# Substitutions in a minibinder against a Brevibacillus hydrolase

The starting design is a 92-residue minibinder that rests mainly through its third helix on a CocE/NonD family hydrolase from Brevibacillus. All structures and outcomes here are computed, and none has experimental confirmation.

Target sequence: MPFRLTDVLPQWTQPKSAGDGALTLAAPGNEPADAYLFDPLDAAPYLLDLSENENSVPENYREVEKRPDVLVYTSEPLQEDVAIAGEISAVLYAASSARDTDWLVRLSDVDEEGNSIRLSDGIICARYRHSFAEPKLLEPGQIERYEIRMGKIANVFEKGHRIRVCVTSGAENFSFPNPNTGTDLATETETVVARQHIYHDEQHPSHIRLPLLPKNR

Starting design: MKVELIEEGDDYLLILRTKNVEYSKRLPKEDYKDDKEELQEVLKIMGVGNISDEDLKEISDDPEEAAKEIFQRILHVLRIYRFQKYGFFRRR

Predicted complex (target, then binder):
Amino acid sequence: MPFRLTDVLPQWTQPKSAGDGALTLAAPGNEPADAYLFDPLDAAPYLLDLSENENSVPENYREVEKRPDVLVYTSEPLQEDVAIAGEISAVLYAASSARDTDWLVRLSDVDEEGNSIRLSDGIICARYRHSFAEPKLLEPGQIERYEIRMGKIANVFEKGHRIRVCVTSGAENFSFPNPNTGTDLATETETVVARQHIYHDEQHPSHIRLPLLPKNR
Amino acid sequence: MKVELIEEGDDYLLILRTKNVEYSKRLPKEDYKDDKEELQEVLKIMGVGNISDEDLKEISDDPEEAAKEIFQRILHVLRIYRFQKYGFFRRR
């Protein structure tokens, strides 16, 4: 019998480039979608040690988060420690102008100095959103609901820290950027710039699922 | 050009061969839940079996550079498959 509570921080609200979006427990209102352009030829970097292992390490994403193609959603400073342990996932409501693209969701711990330390990521390739055996291209502009696994972690967000979620489409240095064309990924030589929309309204409540541990009695 | 996925002990070995070069990468079976048939289907759907000399030239005038690029793209898709299906960060 599990003793963990799983809560959802359901709300992306007021997201802006440069970290002025919000992450909250309040239900979303009628909020406009957030948009960014994903250019496969100018993809957001993924910070990792490339020596012999393709391991991602705890890295500070503060500078990457200044990019206009990285949406940032940050909680208010925590009033107490928040402990999580277990599977993390995101539910993302998104549309693309392209027939295929990638979505990356990153979870970070923001300290009181504003350093944004990566805890984990999840990635999904849109054509494979239902099945790897029967890929299905996107209808441009149509909102899709993605469930994105982000792996298992354990972390304590300290009092005064903030919980941060980032959404982007690039992971340069970690993976080949999706060319966004919807053609064969092995041989595609063309790219298109995709206009991405992330929704967080009442009908499309994008959120992150965090496995909260219960507080001490 | 030929792409194969071979079982070798606790690993899969992904191999791309041309006339002059061979690229290979060891993929732990544990990371892919021992699901060889699904991995083969992913490779098929990527179009790996249908790569022509014309396709190679569109990627690069140097056929060895083109083959390297294709190999990296295959690795990328297999990485996306792994992380999308099973999740991140089980790395050391």

Helix 3 lies against target strand residues I123 to C125 and the loops bearing F132, F174 to F176 and L185 to E188. Helix 1 also meets target F132, A133 and P135. Each variant is compared with the parent sequence, the best design so far.

## E to F at position 41 and E to D at position 58

Binder E41, in helix 1, rests on target A133, while E58, in helix 2, grazes target T189. The variant's predicted affinity sinks below the parent's. No reliable pose emerges, so neither substitution can be singled out, and both are dropped.

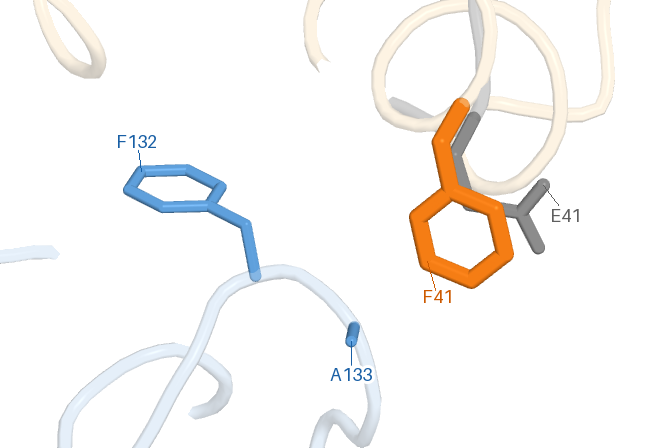
E to F at position 41 near target F132 and A133, with the old side chain gray, the new one orange and target residues blue. Here and below, any dashes link polar atoms that lie close in one sampled model; the text follows the consensus of the predictions, so the two can differ.

## A to R at position 66 and H to N at position 76

In helix 3, A66 makes no lasting contact, while H76 lies against target S175 and F176 and hydrogen-bonds to the F176 backbone. The modelled interaction benefits, and this variant becomes the parent.

The pose shifts. N76 keeps the histidine's contacts, and R66 bonds to the backbone of target A186 and E188. Arginine's reach may help secure that loop, although the two substitutions cannot be separated.

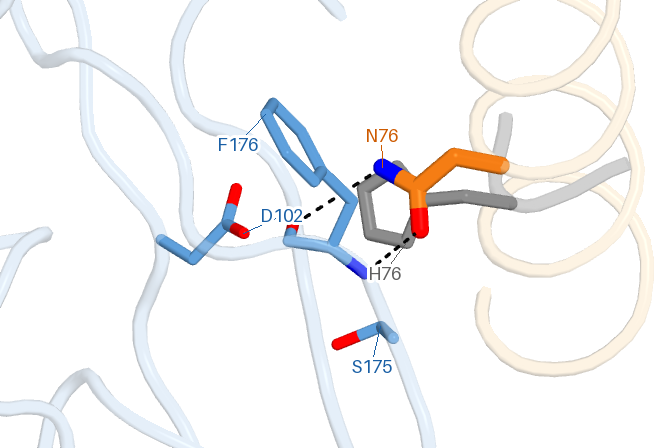
H to N at position 76, with target D102, S175 and F176.

## Q to V at position 84

Q84, in helix 3, nestles against target I124 and F132 and hydrogen-bonds to the backbone of C125 and Y128. Predicted binding falls far below the parent's, with no dependable pose. Valine has no side-chain amide, so losing those bonds is a likely cause. Q84 stays.

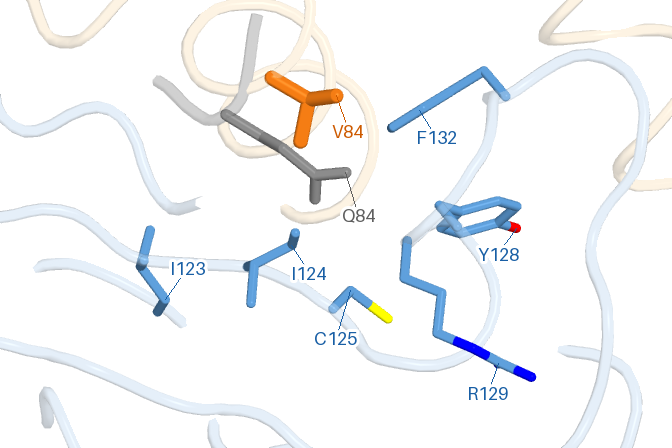
Q to V at position 84, with target I124, C125, Y128 and F132.

## R to G at position 79

R79, in helix 3, leans on target F174 and bonds to its backbone. Here, expected binding deteriorates sharply, and the pose becomes uncertain. Glycine can supply neither side-chain interaction and may also loosen the helix. R79 is retained.

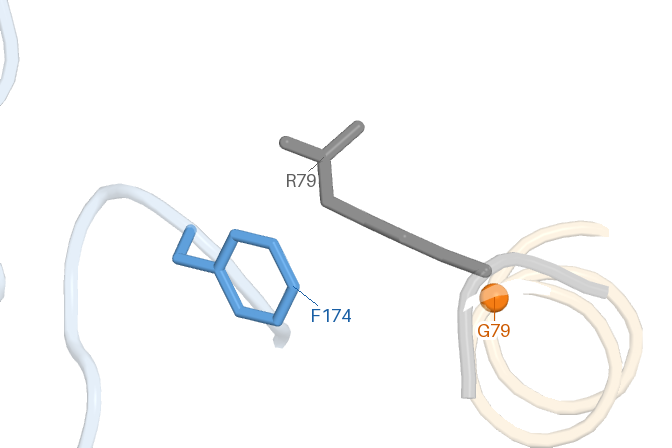
R to G at position 79 beside target F174, with the variant laid onto the parent's pose.

## M to A at position 46

In the parent, M46 of helix 1 only brushes target L185. The variant's computed affinity stays about level. Alanine brushes the same residue, suggesting that methionine's length adds little. The parent is unchanged.

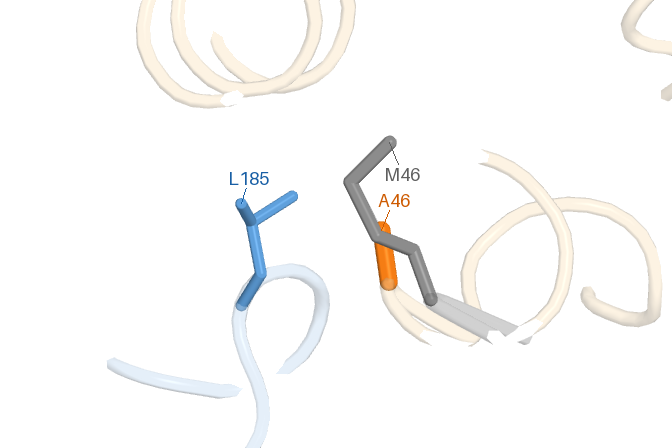
M to A at position 46, with target L185.

## R to K at position 73

R73, in helix 3, contacts target L185 and forms a salt bridge with E188. The predicted interaction benefits, and K73 is carried forward.

Lysine still lies against L185 but trades the salt bridge for hydrogen bonds to the backbone of L185 and E188. Its compact amine may fit this loop's carbonyls better than arginine's broad tip.

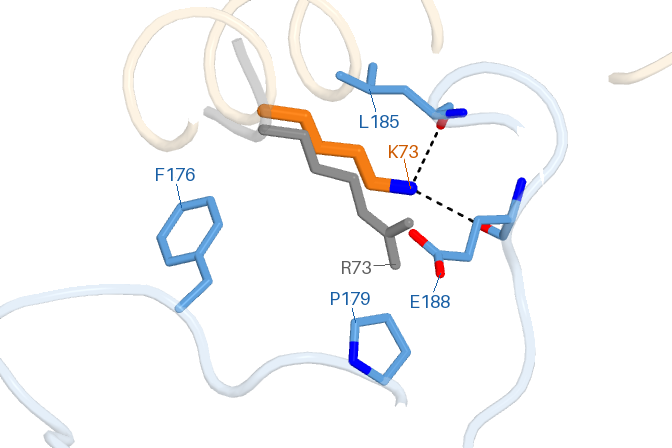
R to K at position 73, with target F176, L185 and E188.

## M to Y at position 46 and F to M at position 88

Binder M46 skims target L185. F88, in the loop after helix 3, sits against target Y46, D121 and F174 and makes a backbone-to-backbone bond with K152. The pair is a predicted regression and is discarded.

The new tyrosine gains a hydrogen bond to target Y128, but M88 touches the target only lightly, and K73 loses its L185 backbone bond. These losses may outweigh the gain.

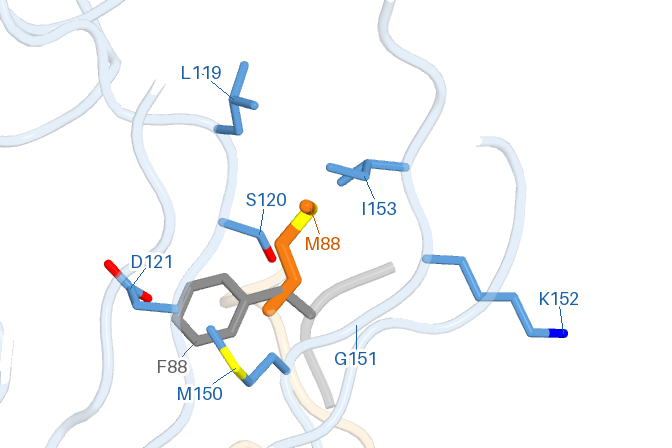
F to M at position 88, with target S120, D121, M150, G151 and K152.

## V to I at position 42 and G to S at position 87

V42, in helix 1, rests on target F132, while loop residue G87 grazes target R149 and G151. Modelled binding deteriorates, so the parent stands.

I42 keeps the F132 contact, S87 remains peripheral, and K73 loses its L185 backbone bond. Serine might restrict a turn that glycine allows, but the contacts do not settle the cause.

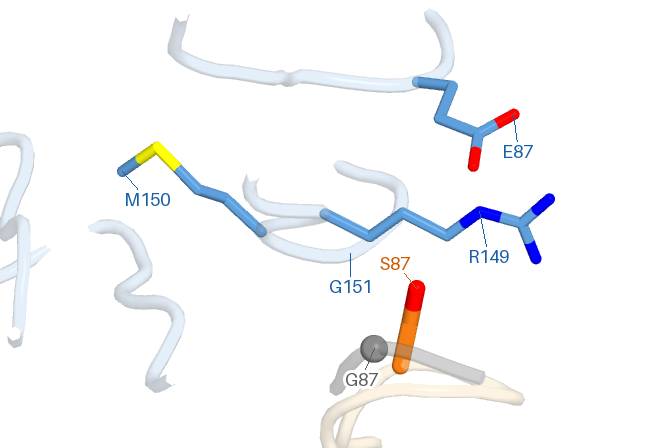
G to S at position 87, with target R149, M150 and G151.

## V to A at position 77 and F to K at position 88

V77, in helix 3, meets target Y128, and F88 lies against target Y46, D121 and F174. The variant's predicted affinity sinks far below the parent's, and both substitutions are dropped.

The pose shifts and A77 loses steady contact. K88 bonds to target Y46 but brings positive charge near target R118. Lost packing, repulsion or both could be responsible.

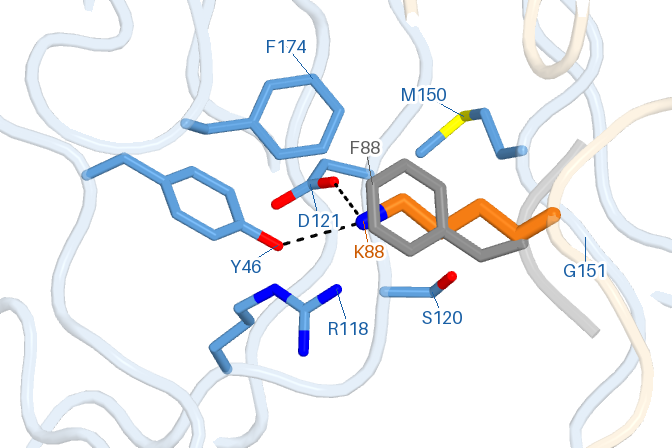
F to K at position 88, with target Y46, R118, D121 and F174.

## R to P at position 92

R92, the binder's last residue, has only a glancing contact with target E52. The computed interaction is essentially unaffected. Proline makes no lasting contact, so this tip probably contributes little. The parent keeps R92.

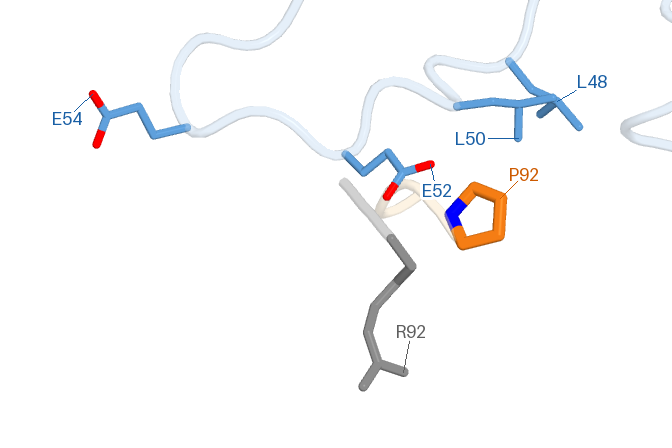
R to P at position 92, with target L50, E52 and E54.

## F to H at position 88

The parent's F88 ring lies against target Y46, D121 and F174. Histidine brings no appreciable change in predicted binding and is not adopted. It keeps the F174 contact and hydrogen-bonds to D121, so a polar ring may compensate for reduced packing.

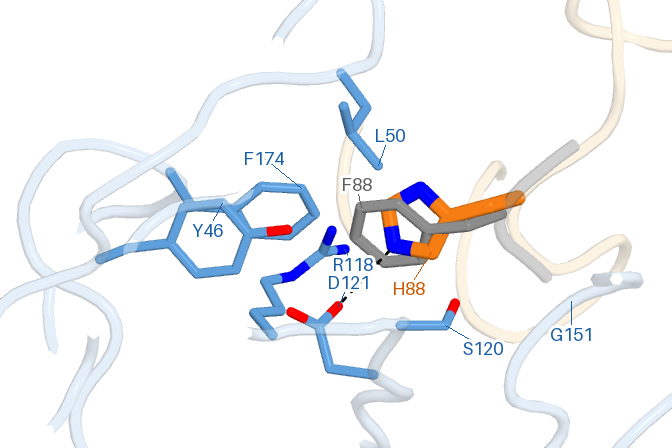
F to H at position 88, with target Y46, D121 and F174.

## Y to R at position 81

Y81, in helix 3, rests on target F132. Expected binding holds steady, leaving the parent in place. Arginine also lies against F132, suggesting that its long side chain can stand in for the ring.

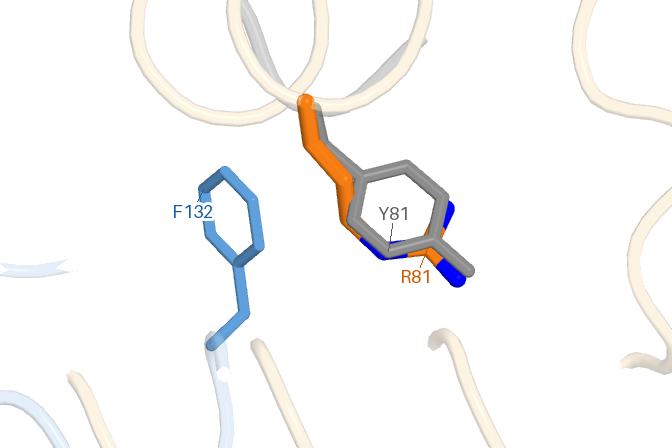
Y to R at position 81, with target F132.

## I to V at position 45 and I to V at position 51

I45, in helix 1, contacts target A133 and P135, and loop residue I51 contacts target A186. The variant's predicted affinity rises, and it becomes the parent.

V45 keeps both contacts, while V51 only skims A186. Binder R66 regains a bond to the target E188 backbone, although R90 now approaches the like-charged target R118. Smaller side chains may let the binder settle more closely, but the contacts do not clearly explain the gain.

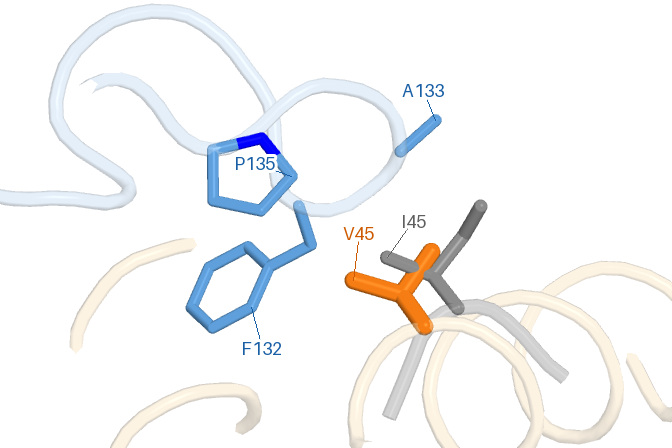
I to V at position 45, with target F132, A133 and P135.

## V to I at position 42

V42 still rests on target F132. The modelled interaction is about the same, and V42 stays. Isoleucine keeps the contact, so its extra carbon seems tolerated. This points toward serine 87 as the earlier pair's problem, although the parent has since changed.

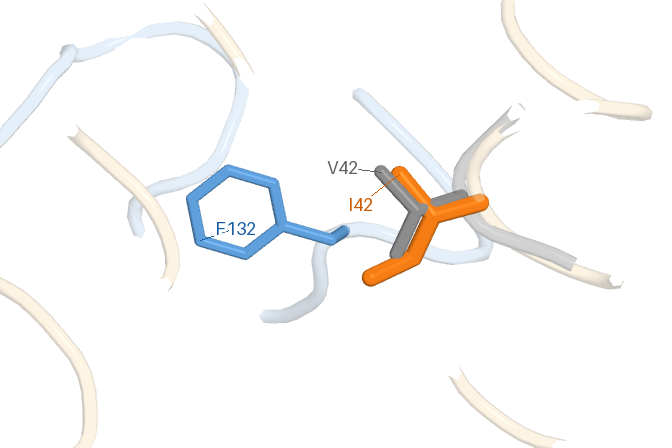
V to I at position 42, with target F132.

## E to L at position 69 and F to S at position 88

E69, in helix 3, has no lasting contact, and F88 now only skims the target surface around D121. The pair is a predicted regression and is not kept.

L69 also finds no partner. S88 bonds to the target D121 backbone, but R66 and K85 lose bonds to the backbone of target E188 and R149, respectively. Removing the ring may unsettle the binder's tail, though leucine could also contribute.

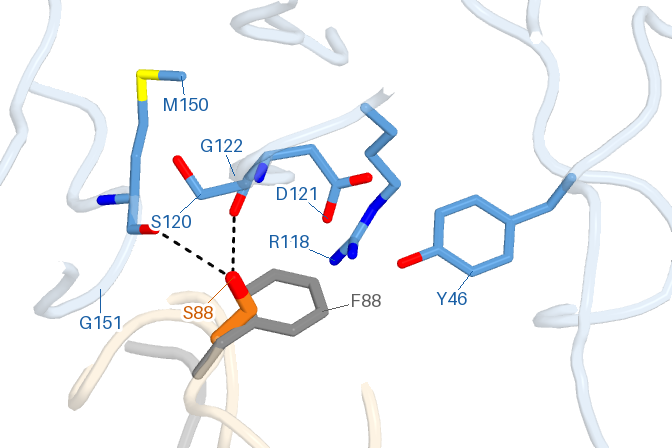
F to S at position 88, with target R118, S120, D121 and G151.

## Q to L at position 84

Q84 still bonds to the backbone of target C125 and Y128, beside I124 and F132. Predicted binding deteriorates sharply, no reliable pose remains, and Q84 stays. Leucine is near glutamine in size yet fares like valine, which implicates the missing amide.

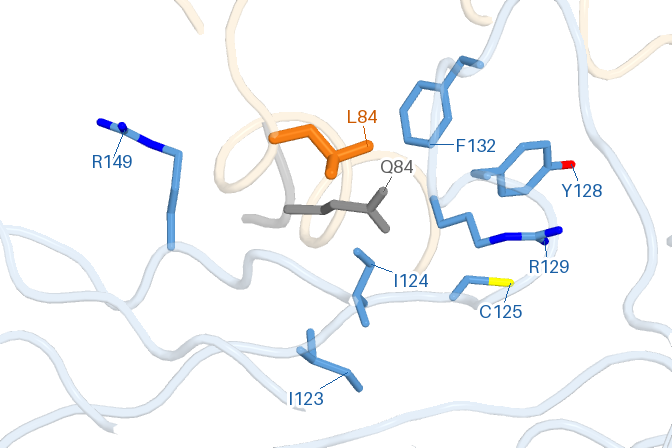
Q to L at position 84, with target I124, C125, Y128 and F132.

## The resulting design and the target's preferences

The best design carries V45, V51, R66, K73 and N76. Its interface is confidently modelled, and its predicted binding is far better than the starting design's.

Final design: MKVELIEEGDDYLLILRTKNVEYSKRLPKEDYKDDKEELQEVLKVMGVGNVSDEDLKEISDDPEERAKEIFQKILNVLRIYRFQKYGFFRRR

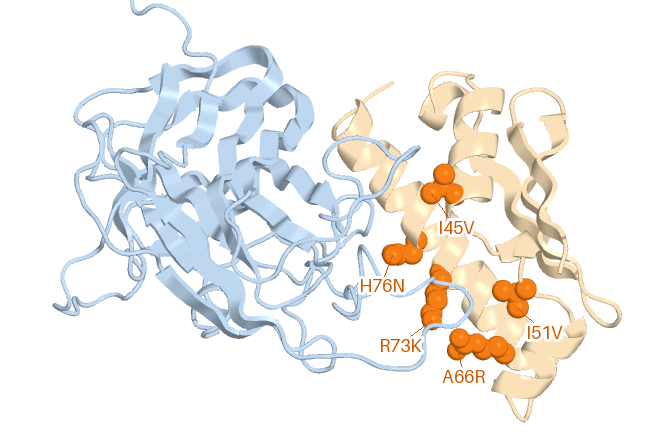
The whole final complex, with the target pale blue, the binder pale orange and side chains that differ from the start as orange spheres.

The predictions favor a helix 3 whose polar side chains bond to the target's backbone. The clearest requirements are the amide of Q84, at target C125 and Y128, and the long arginine at 79, at target F174. Lysine is preferred to arginine at 73, beside target L185 and E188. R66 and N76, favored as a pair, add backbone bonds to target A186, E188 and F176.

Nonpolar contacts surround these bonds: binder V77 on target Y128, I80 on I123, F83 on F174, and V42 and Y81 on F132. Valines at 45 and 51 are favored together, and either phenylalanine or histidine serves at 88. Modest latitude appears at 42, 46, 81 and 92.

The predictions argue against aliphatic residues at 84 and glycine at 79. They also advise caution with non-aromatic residues at 88, including lysine near target R118, although these appear only alongside other substitutions.